# Design review: a minibinder for a BlaI/MecI/CopY regulator

The starting design is a 69-residue minibinder that lays two helices against a bacterial transcriptional regulator of the BlaI/MecI/CopY family. All structures and binding outcomes here are computed, not measured.

Target sequence: MPIQPPRPSAVESQVRPAWTQPSAGPVRPPLLGVLEHAVMNNLWAVGSGEPKAVHAAVGEPRGITLNTIQSTLKRLFEKGLLARDKVSHAHIYRPAVTADQFQRGLLGELVDTMLTHQAEAVMSAFVDLAERAGPEQLARLELLVAARRKKNGP

Starting design: SAKEEILRNLYSVLSQINERIREAERALRILENNPGGSKVRISDLKNYLDYLKRPRRMVEKFIRAVESS

Predicted complex (target, then binder):
Amino acid sequence: MPIQPPRPSAVESQVRPAWTQPSAGPVRPPLLGVLEHAVMNNLWAVGSGEPKAVHAAVGEPRGITLNTIQSTLKRLFEKGLLARDKVSHAHIYRPAVTADQFQRGLLGELVDTMLTHQAEAVMSAFVDLAERAGPEQLARLELLVAARRKKNGP
Amino acid sequence: SAKEEILRNLYSVLSQINERIREAERALRILENNPGGSKVRISDLKNYLDYLKRPRRMVEKFIRAVESS
């Protein structure tokens, strides 16, 4: 009989990134900056590159330093938009999502951010709107809300 | 109210998108009038403005849906 490994307790799993906590401040949209967008466009076009190659393609024509390109690549990796492999002393970056997947996902990420901070308020507002529209629309909304609450919890 | 809180957040998001659009439009005007020495290209700013149009339109539609009664 194989011995089951012990499960980590919920307390041991409570070390979480700061972004999973509800925020008291305004919702920040998950948008790229201009340089981040230019770097992503380059990597979508060429498939992959190390920082020196991205610097040659994007940085040098713009008078931007290699250090700034490296910081931009790291931020895009941390956002989940790039993957990387370490080869010797350098990372090789590649897109983790296609340009189409990125554009289609922007609204979903924004809505998820708002639902994380204010899920109950968002659901309540849609229920209120559907009640004003009538019983047929309320019934349709109940199905949609149930599906979304099941996916997002509580 | 929950509706007022959602609208407050949606308008804040819209304001942040519009601020980025205004900054990019200002940078584009400057670059078109005084080319040279810039760390951004005209095509970068035009592509960036096109990228921002979709999230702006989506937030505007969401605001209208919430405001509708």
């Amino acid at each position: 009989m194989p011995i089951q490994p012990p499960r980590p307790s919920a307390v041991e799993s409570q070390v979480r990134p700061a972004w999973t906590q509800p925020s008291a401040g305004p919702v920040r949209p998950p948008l790229l900056g201009v340089l981040e967008h230019a770097v992503m466009n380059n990597l979508w076009a060429v498939g992959s590159g190390e920082p020196k190659a991205v610097h040659a393609a994007v940085g040098e024509p713009r008078g931007i330093t290699l250090n700034t390109i490296q910081s931009t690549l790291k931020r895009l990796f941390e956002k989940g938009l790039l993957a990387r492999d370490k080869v010797s002393h350098a990372h090789i970056y590649r897109p983790a999502v296609t340009a189409d997947q990125f554009q289609r996902g922007l609204l979903g990420e924004l809505v998820d951010t708002m639902l994380t901070h204010q899920a109950e308020a968002v659901m309540s507002a849609f229920v209120d709107l559907a009640e004003r529209a009538g019983p047929e629309q309320l019934a349709r909304l109940e199905l949609l809300v149930a599906a979304r609450r099941k996916k997002n919890g509580p | 109210s929950a509706k007022e809180e959602i609208l407050r957040n949606l308008y804040s998001v819209l304001s942040q998108i519009n601020e980025r659009i205004r900054e990019a439009e200002r940078a584009l005007r400057i670059l078109e009038n005084n080319p040279g020495g810039s760390k951004v290209r005209i095509s970068d700013l035009k592509n960036y403005l096109d990228y921002l149009k979709r999230p702006r339109r989506m937030v505007e539609k969401f605001i209208r849906a919430v405001e509708s009664s």

On helix 1, the binder's Ile6, Leu10 and Val13 meet nonpolar target side chains, while Gln16 and Arg20 hydrogen-bond to the backbone of the target loop spanning Val27 to Gly33. On helix 2, the binder's Tyr48 and Tyr51 hold the same loop, and Asp44 forms a salt bridge with target Arg62. Below, residues are the binder's unless marked as the target's.

## Trial 1

Aspartate in place of Glu5, histidine in place of Arg20, lysine in place of Arg41 and asparagine in place of Asp44 make the modelled interaction far weaker than the start's. The binder has no reliable placement. Losing Arg20's reach to the target loop or Asp44's charge could be responsible, but neither is isolated.

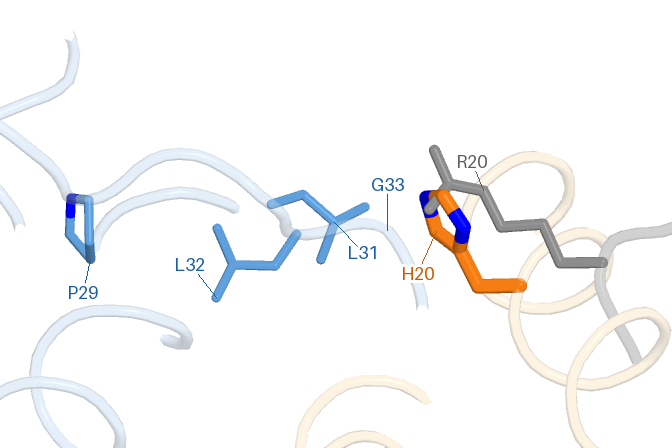
Histidine in place of Arg20 near target Leu31 and Leu32, with the old side chain gray, the new orange and target residues blue. Only one of the repeated predictions is pictured each time, with dashes for its possible hydrogen bonds; some don't hold up in repeat predictions, and the text doesn't count them.

## Trial 2

With valine in place of Ile6, aspartate in place of Ser12, isoleucine in place of Arg41 and glutamine in place of Met58, the design is far less likely to bind, by the model. Val6 trades target Ala121 and Val122 for target Met114, and Gln58 leaves target Leu107. Disturbed packing on both helices may explain it. The start remains the running best.

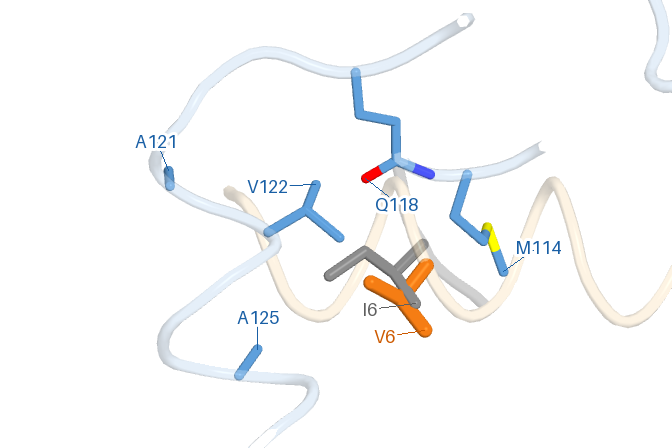
Valine in place of Ile6, near target Met114, Ala121 and Val122.

## Trial 3

Arginine in place of both Glu19 and Ala27, with glutamine in place of Met58, strengthens the modelled interaction, and all three are carried forward. Arg19 has no lasting partner, Arg27 only grazes target Val34, and Gln58 rests against target Leu107 as methionine did. These contacts do not explain the gain.

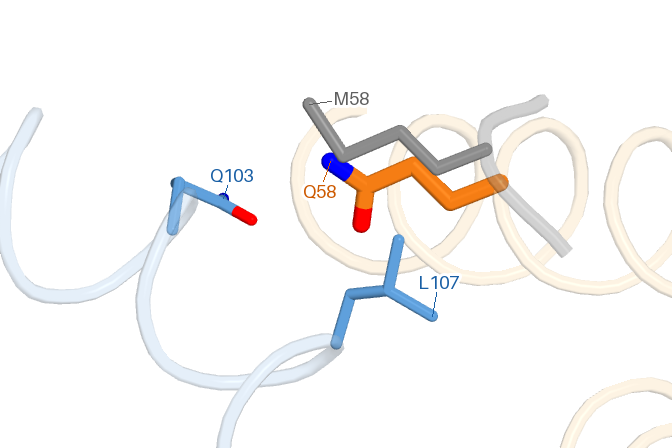
Glutamine in place of Met58, beside target Gln103 and Leu107.

## Trial 4

Phenylalanine in place of Asn9 and glutamate in place of Gln16 leave the design less likely to bind than the running best, by the model. Phe9 adds packing against target Leu110 and Met114, but Glu16 loses the hydrogen bond to target Val27's backbone. Glutamate lacks glutamine's donor group, a cost that may outweigh the new packing.

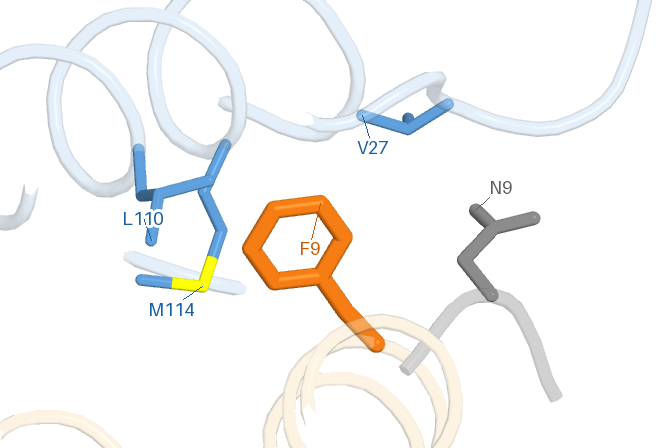
Phenylalanine in place of Asn9, among target Val27, Leu110 and Met114.

## Trial 5

With glycine in place of Ala2 and isoleucine in place of Arg41, the modelled interaction gets stronger, giving a new running best. Position 2 stays marginal. Ile41 keeps the contact with target Arg62 without putting a positive charge beside it. Relief of repulsion is a plausible reason, though the same edit did not rescue trial 2.

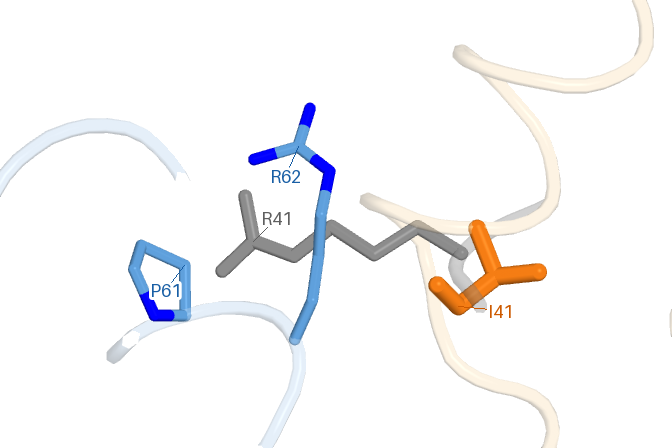
Isoleucine in place of Arg41, beside target Pro61 and Arg62.

## Trial 6

This trial puts serine in place of Gly2, leucine in place of Ile6, tyrosine in place of Asp44 and glutamine in place of Pro55. Binding becomes far less likely, by the model, and no dependable complex emerges. Tyrosine cannot keep the salt bridge to target Arg62, one possible cause among several.

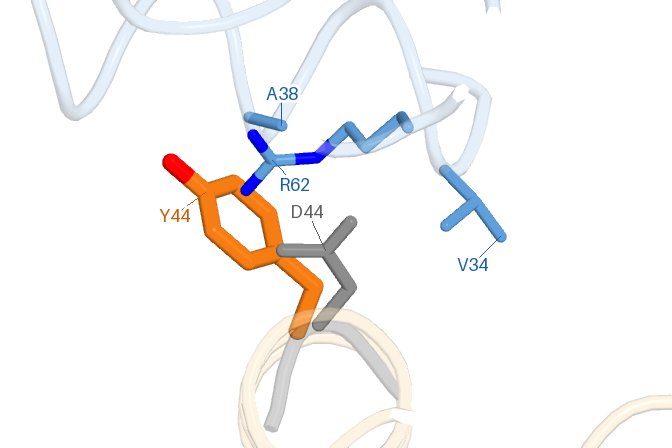
Tyrosine in place of Asp44, overlaid on the earlier pose near target Val34, Ala38 and Arg62.

## Trial 7

Glutamine in place of Glu5 and valine in place of Ile6 leave the modelled interaction about the same, and neither is kept. Gln5 gives up the hydrogen bond to target Gln118, which therefore seems dispensable. The smaller Val6 still lies against that glutamine, exchanging target Ala121 for target Val122.

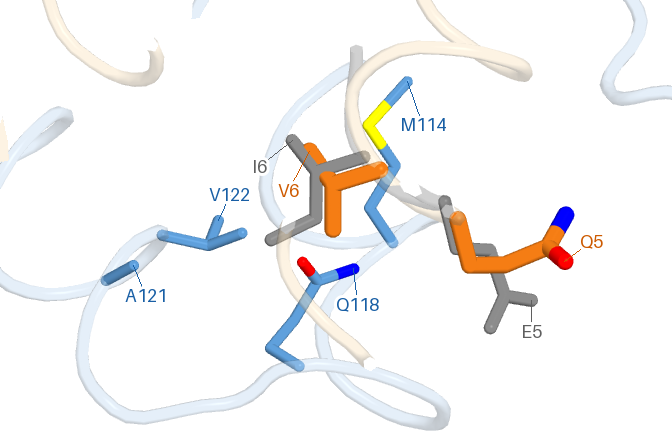
Valine in place of Ile6 and glutamine in place of Glu5, near target Gln118, Ala121 and Val122.

## Trial 8

Valine in place of Glu5, phenylalanine in place of Asn9, leucine in place of Asn47 and serine in place of Pro55 make the design more likely to bind, by the model. It becomes the running best.

The binder shifts on the target. Where Asn9 met only target Val27, the broad Phe9 ring also covers target Leu110, Thr113 and Met114. Ser55 exchanges proline's packing against target Leu31 and Leu106 for a hydrogen bond to target Gln103, and Gln58 now bonds to that residue's side chain and backbone. Val5 and Leu47 make little contact. Nonpolar burial and polar pairing may both contribute, but Phe9 also appeared in the weaker trial 4, so it does not guarantee a gain.

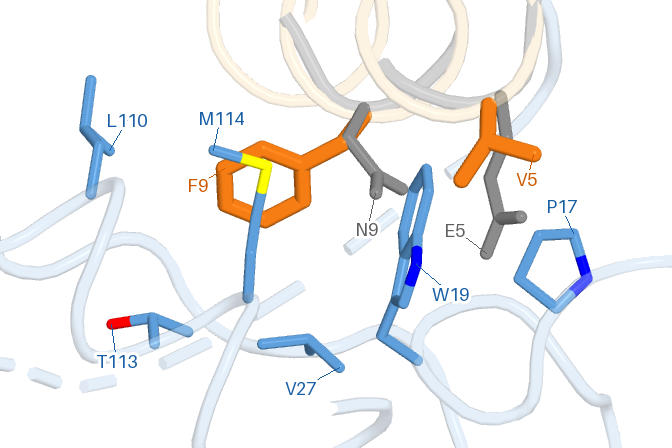
Phenylalanine in place of Asn9 and valine in place of Glu5 near target Val27, Leu110 and Met114, with the old binder overlaid on the new pose.

## Trial 9

With phenylalanine in place of Leu10 and glycine in place of Tyr51, the modelled interaction gets far weaker. The binder moves, and Phe10 finds no stable partner. Gly51 makes a backbone hydrogen bond to target Gln103, but the tyrosine's bond to target Leu32 is gone, along with its packing against target Leu32, His37 and Phe102. Losing that ring probably matters most, and glycine may also loosen the helix.

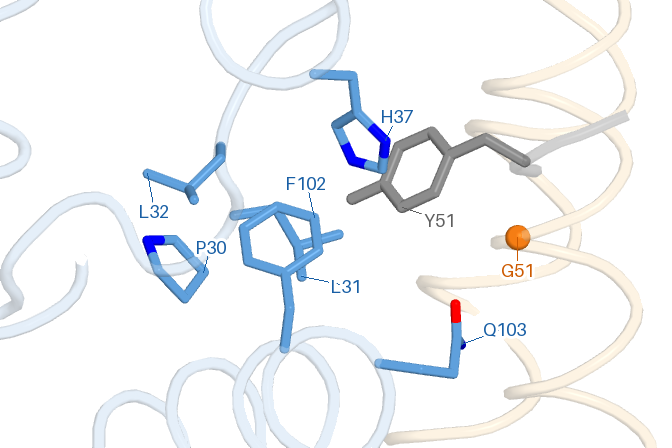
Glycine in place of Tyr51, near target Leu32, His37, Phe102 and Gln103.

## Trial 10

Phenylalanine in place of Ile6, tyrosine in place of Val13, tryptophan in place of Asp44 and threonine in place of Arg54 make binding much less likely, by the model. The binder's position is too uncertain for its contacts to be read. Crowding by the large rings and loss of the salt bridge are both possible causes.

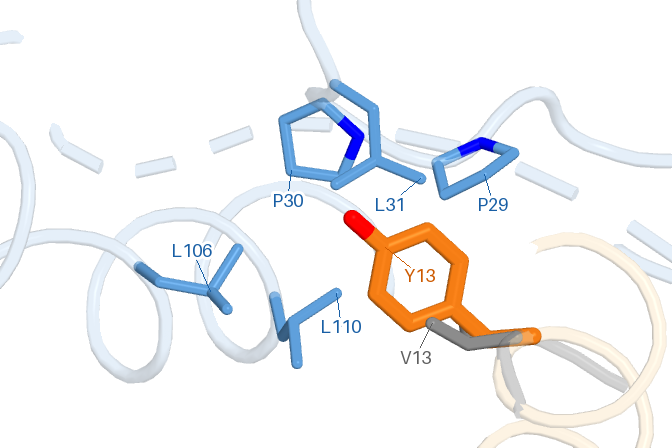
Tyrosine in place of Val13, overlaid on the earlier pose near target Pro29, Leu31 and Leu110.

## Trial 11

Lysine in place of Gln58 and isoleucine in place of Phe62 sharply weaken the modelled interaction. Lys58 still bonds to target Gln103's backbone but not its side chain, and Ser55 loses its bond too. Ile62 retains target Leu107 but no longer reaches target Val111. This patch seems to suit an amide, which both donates and accepts hydrogen bonds, beside a large ring, though the two effects cannot be separated.

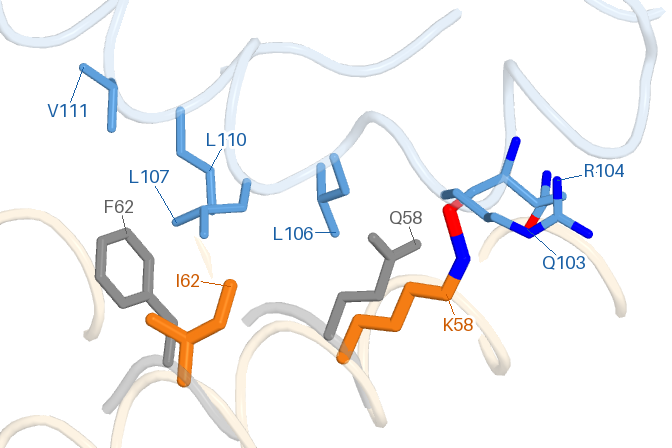
Lysine in place of Gln58 and isoleucine in place of Phe62, near target Gln103, Leu107 and Val111.

## Trial 12

Given methionine in place of Arg20 and tryptophan in place of Tyr51, the design is far less likely to bind, by the model. Both retain their packing, and Trp51 adds target Leu31, but both lose their hydrogen bonds to target Leu32's backbone. Gln58 also sheds contacts. Extra nonpolar surface apparently cannot replace these polar links.

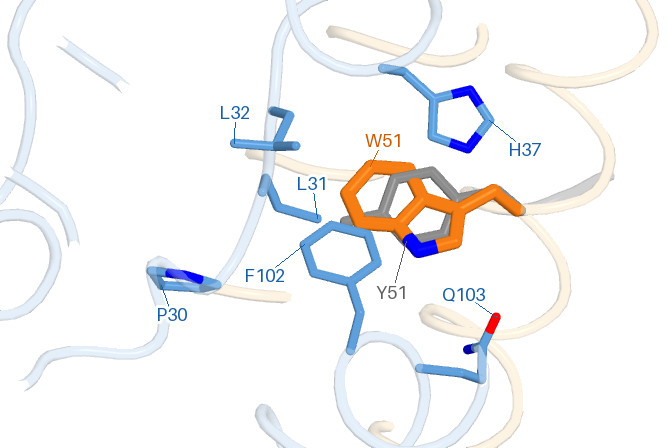
Tryptophan in place of Tyr51 near target Leu32, His37 and Phe102, with the old binder overlaid on the new pose.

## Trial 13

Alanine in place of both Val5 and Ser69, with lysine in place of Arg54, leaves the modelled interaction essentially unchanged, so the running best stands. Positions 5 and 69 are peripheral. Lys54 touches target Gln103 without arginine's hydrogen bond, suggesting that this bond adds little.

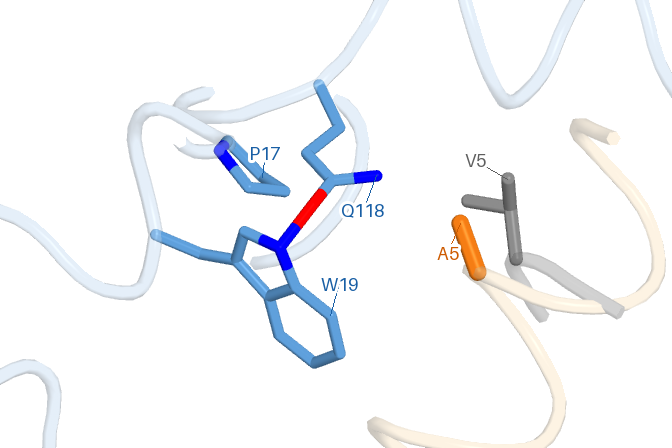
Alanine in place of Val5, near target Pro17, Trp19 and Gln118.

## Trial 14

With lysine in place of Arg20, phenylalanine in place of Leu47 and methionine in place of Arg54, the modelled interaction gets weaker. Lys20 stays against target Leu31 but misses the backbone of target Leu32, perhaps because it lacks arginine's reach. Phe47 only brushes the target. Positions 54 and 58 lose hydrogen bonds to target Gln103's side chain, which may add to the cost.

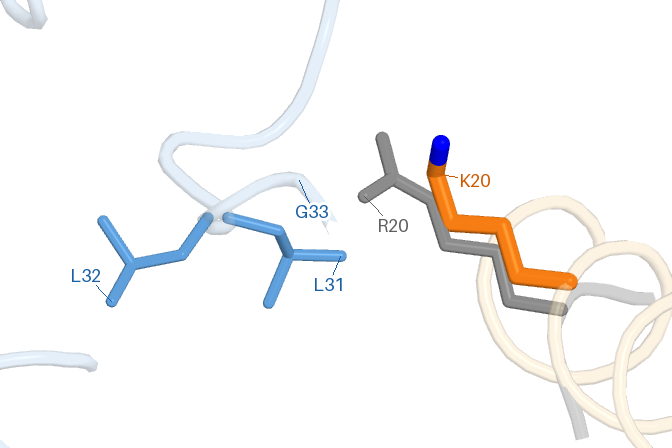
Lysine in place of Arg20, beside target Leu31, Leu32 and Gly33.

## Trial 15

The edits are leucine in place of Ile6, methionine in place of Ser12, lysine in place of Arg20 and phenylalanine in place of Gln58. By the model, binding is far less likely. Leu6 and Phe58 disengage, Met12 gains no partner, and Lys20 again lacks the bond to target Leu32. Losses at separate sites probably accumulate.

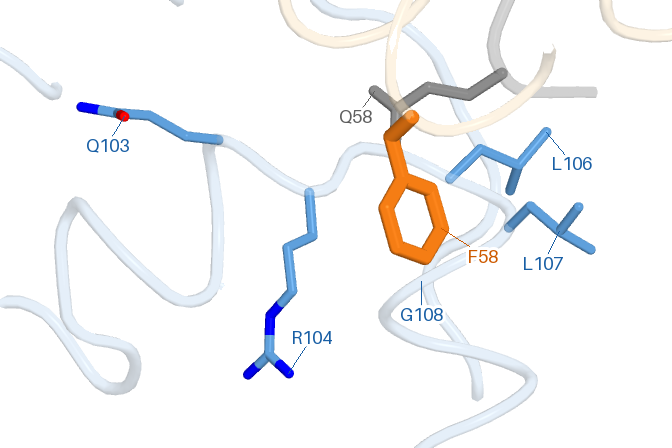
Phenylalanine in place of Gln58, near target Gln103, Leu106 and Leu107.

## Trial 16

Tyrosine in place of Gln16, arginine in place of Lys53 and phenylalanine in place of Gln58 give a much weaker modelled interaction. Position 53 stays out of contact. Both rings touch the target, but the glutamines' hydrogen bonds to target Val27 and Gln103 disappear, again suggesting that packing is a poor substitute.

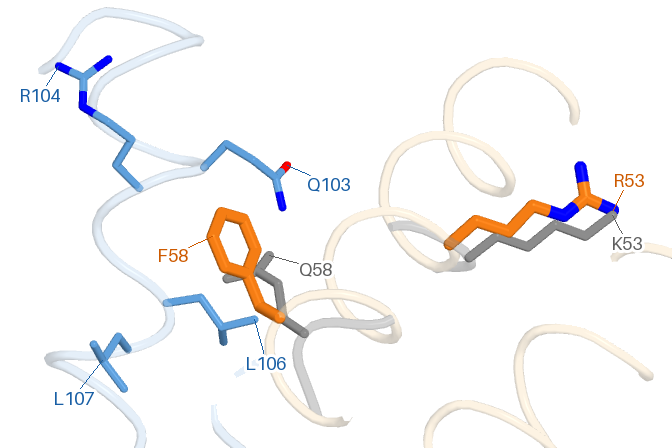
Phenylalanine in place of Gln58 and arginine in place of Lys53, with target Gln103, Leu106 and Leu107.

## Trial 17

With methionine in place of Lys3 and tyrosine in place of Ser12, the design is about as likely to bind, by the model, and the edits are not kept. Both positions were free of steady contact; now Met3 meets target Ala125 and Leu129, and Tyr12 meets target Pro29. Added packing at the rim appears to bring little.

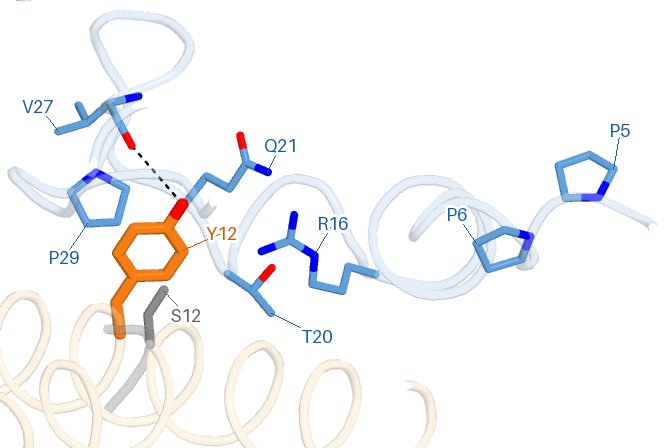
Tyrosine in place of Ser12, near target Val27 and Pro29.

## Trial 18

Alanine in place of Val13 and lysine in place of Arg54 hold the modelled interaction roughly level, leaving the running best as it is. Ala13 largely withdraws from target Pro29 and Leu110, and Lys54 again forgoes the bond to target Gln103. Leu10 gains contact with target Met114, which may compensate.

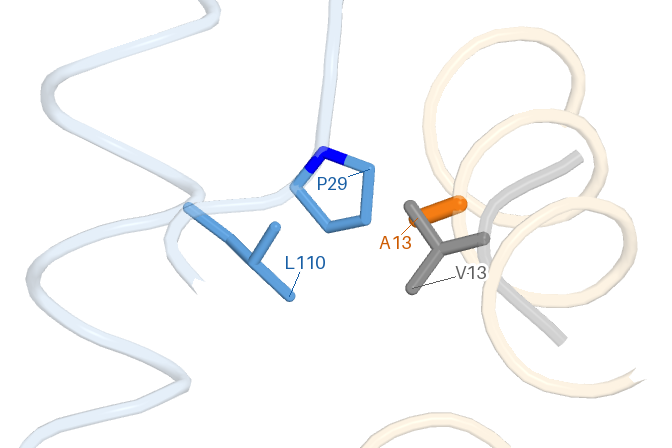
Alanine in place of Val13, beside target Pro29 and Leu110.

## What this target wants

The best design comes from trial 8 and also carries the edits of trials 3 and 5. Its interface is confidently predicted, and by the model it is far more likely to bind than the start.

Final design: SGKEVILRFLYSVLSQINRRIREAERRLRILENNPGGSKVIISDLKLYLDYLKRSRRQVEKFIRAVESS

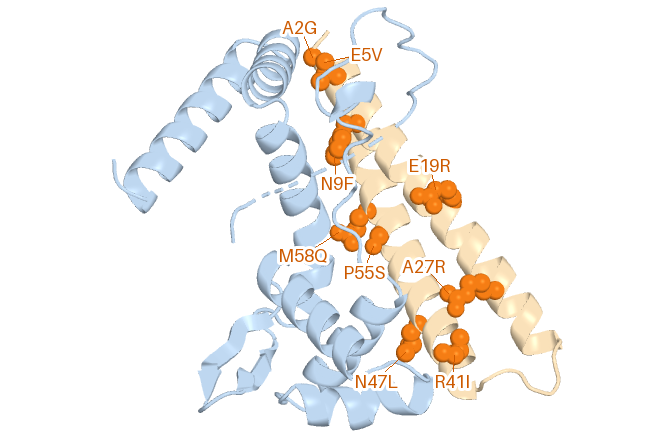
The final complex, with the target pale blue, the binder pale orange and side chains that differ from the start as orange spheres.

The predictions favor hydrogen bonds to the target loop's backbone: Gln16 to target Val27, and Arg20 and Tyr51 to target Leu32. Tyr48 bonds there too but is untested. They also favor acidic Asp44 and an uncharged position 41 beside target Arg62, and polar Ser55 and Gln58 at target Gln103. Nonpolar Ile6, Phe9 and Phe62 suit the hydrophobic surface around target Leu107, Leu110, Val111, Met114 and Phe126.

Positions 3, 5, 12, 54 and 69 appear more tolerant, and position 13 accepts alanine. Because edits always come in groups, each preference is an inference. The predictions weigh against removing Asp44's charge, shrinking Tyr51 or Phe62, and replacing the hydrogen-bonding side chains at 16, 20, 51 and 58, whether with greasier residues or with ones as similar as lysine is to arginine.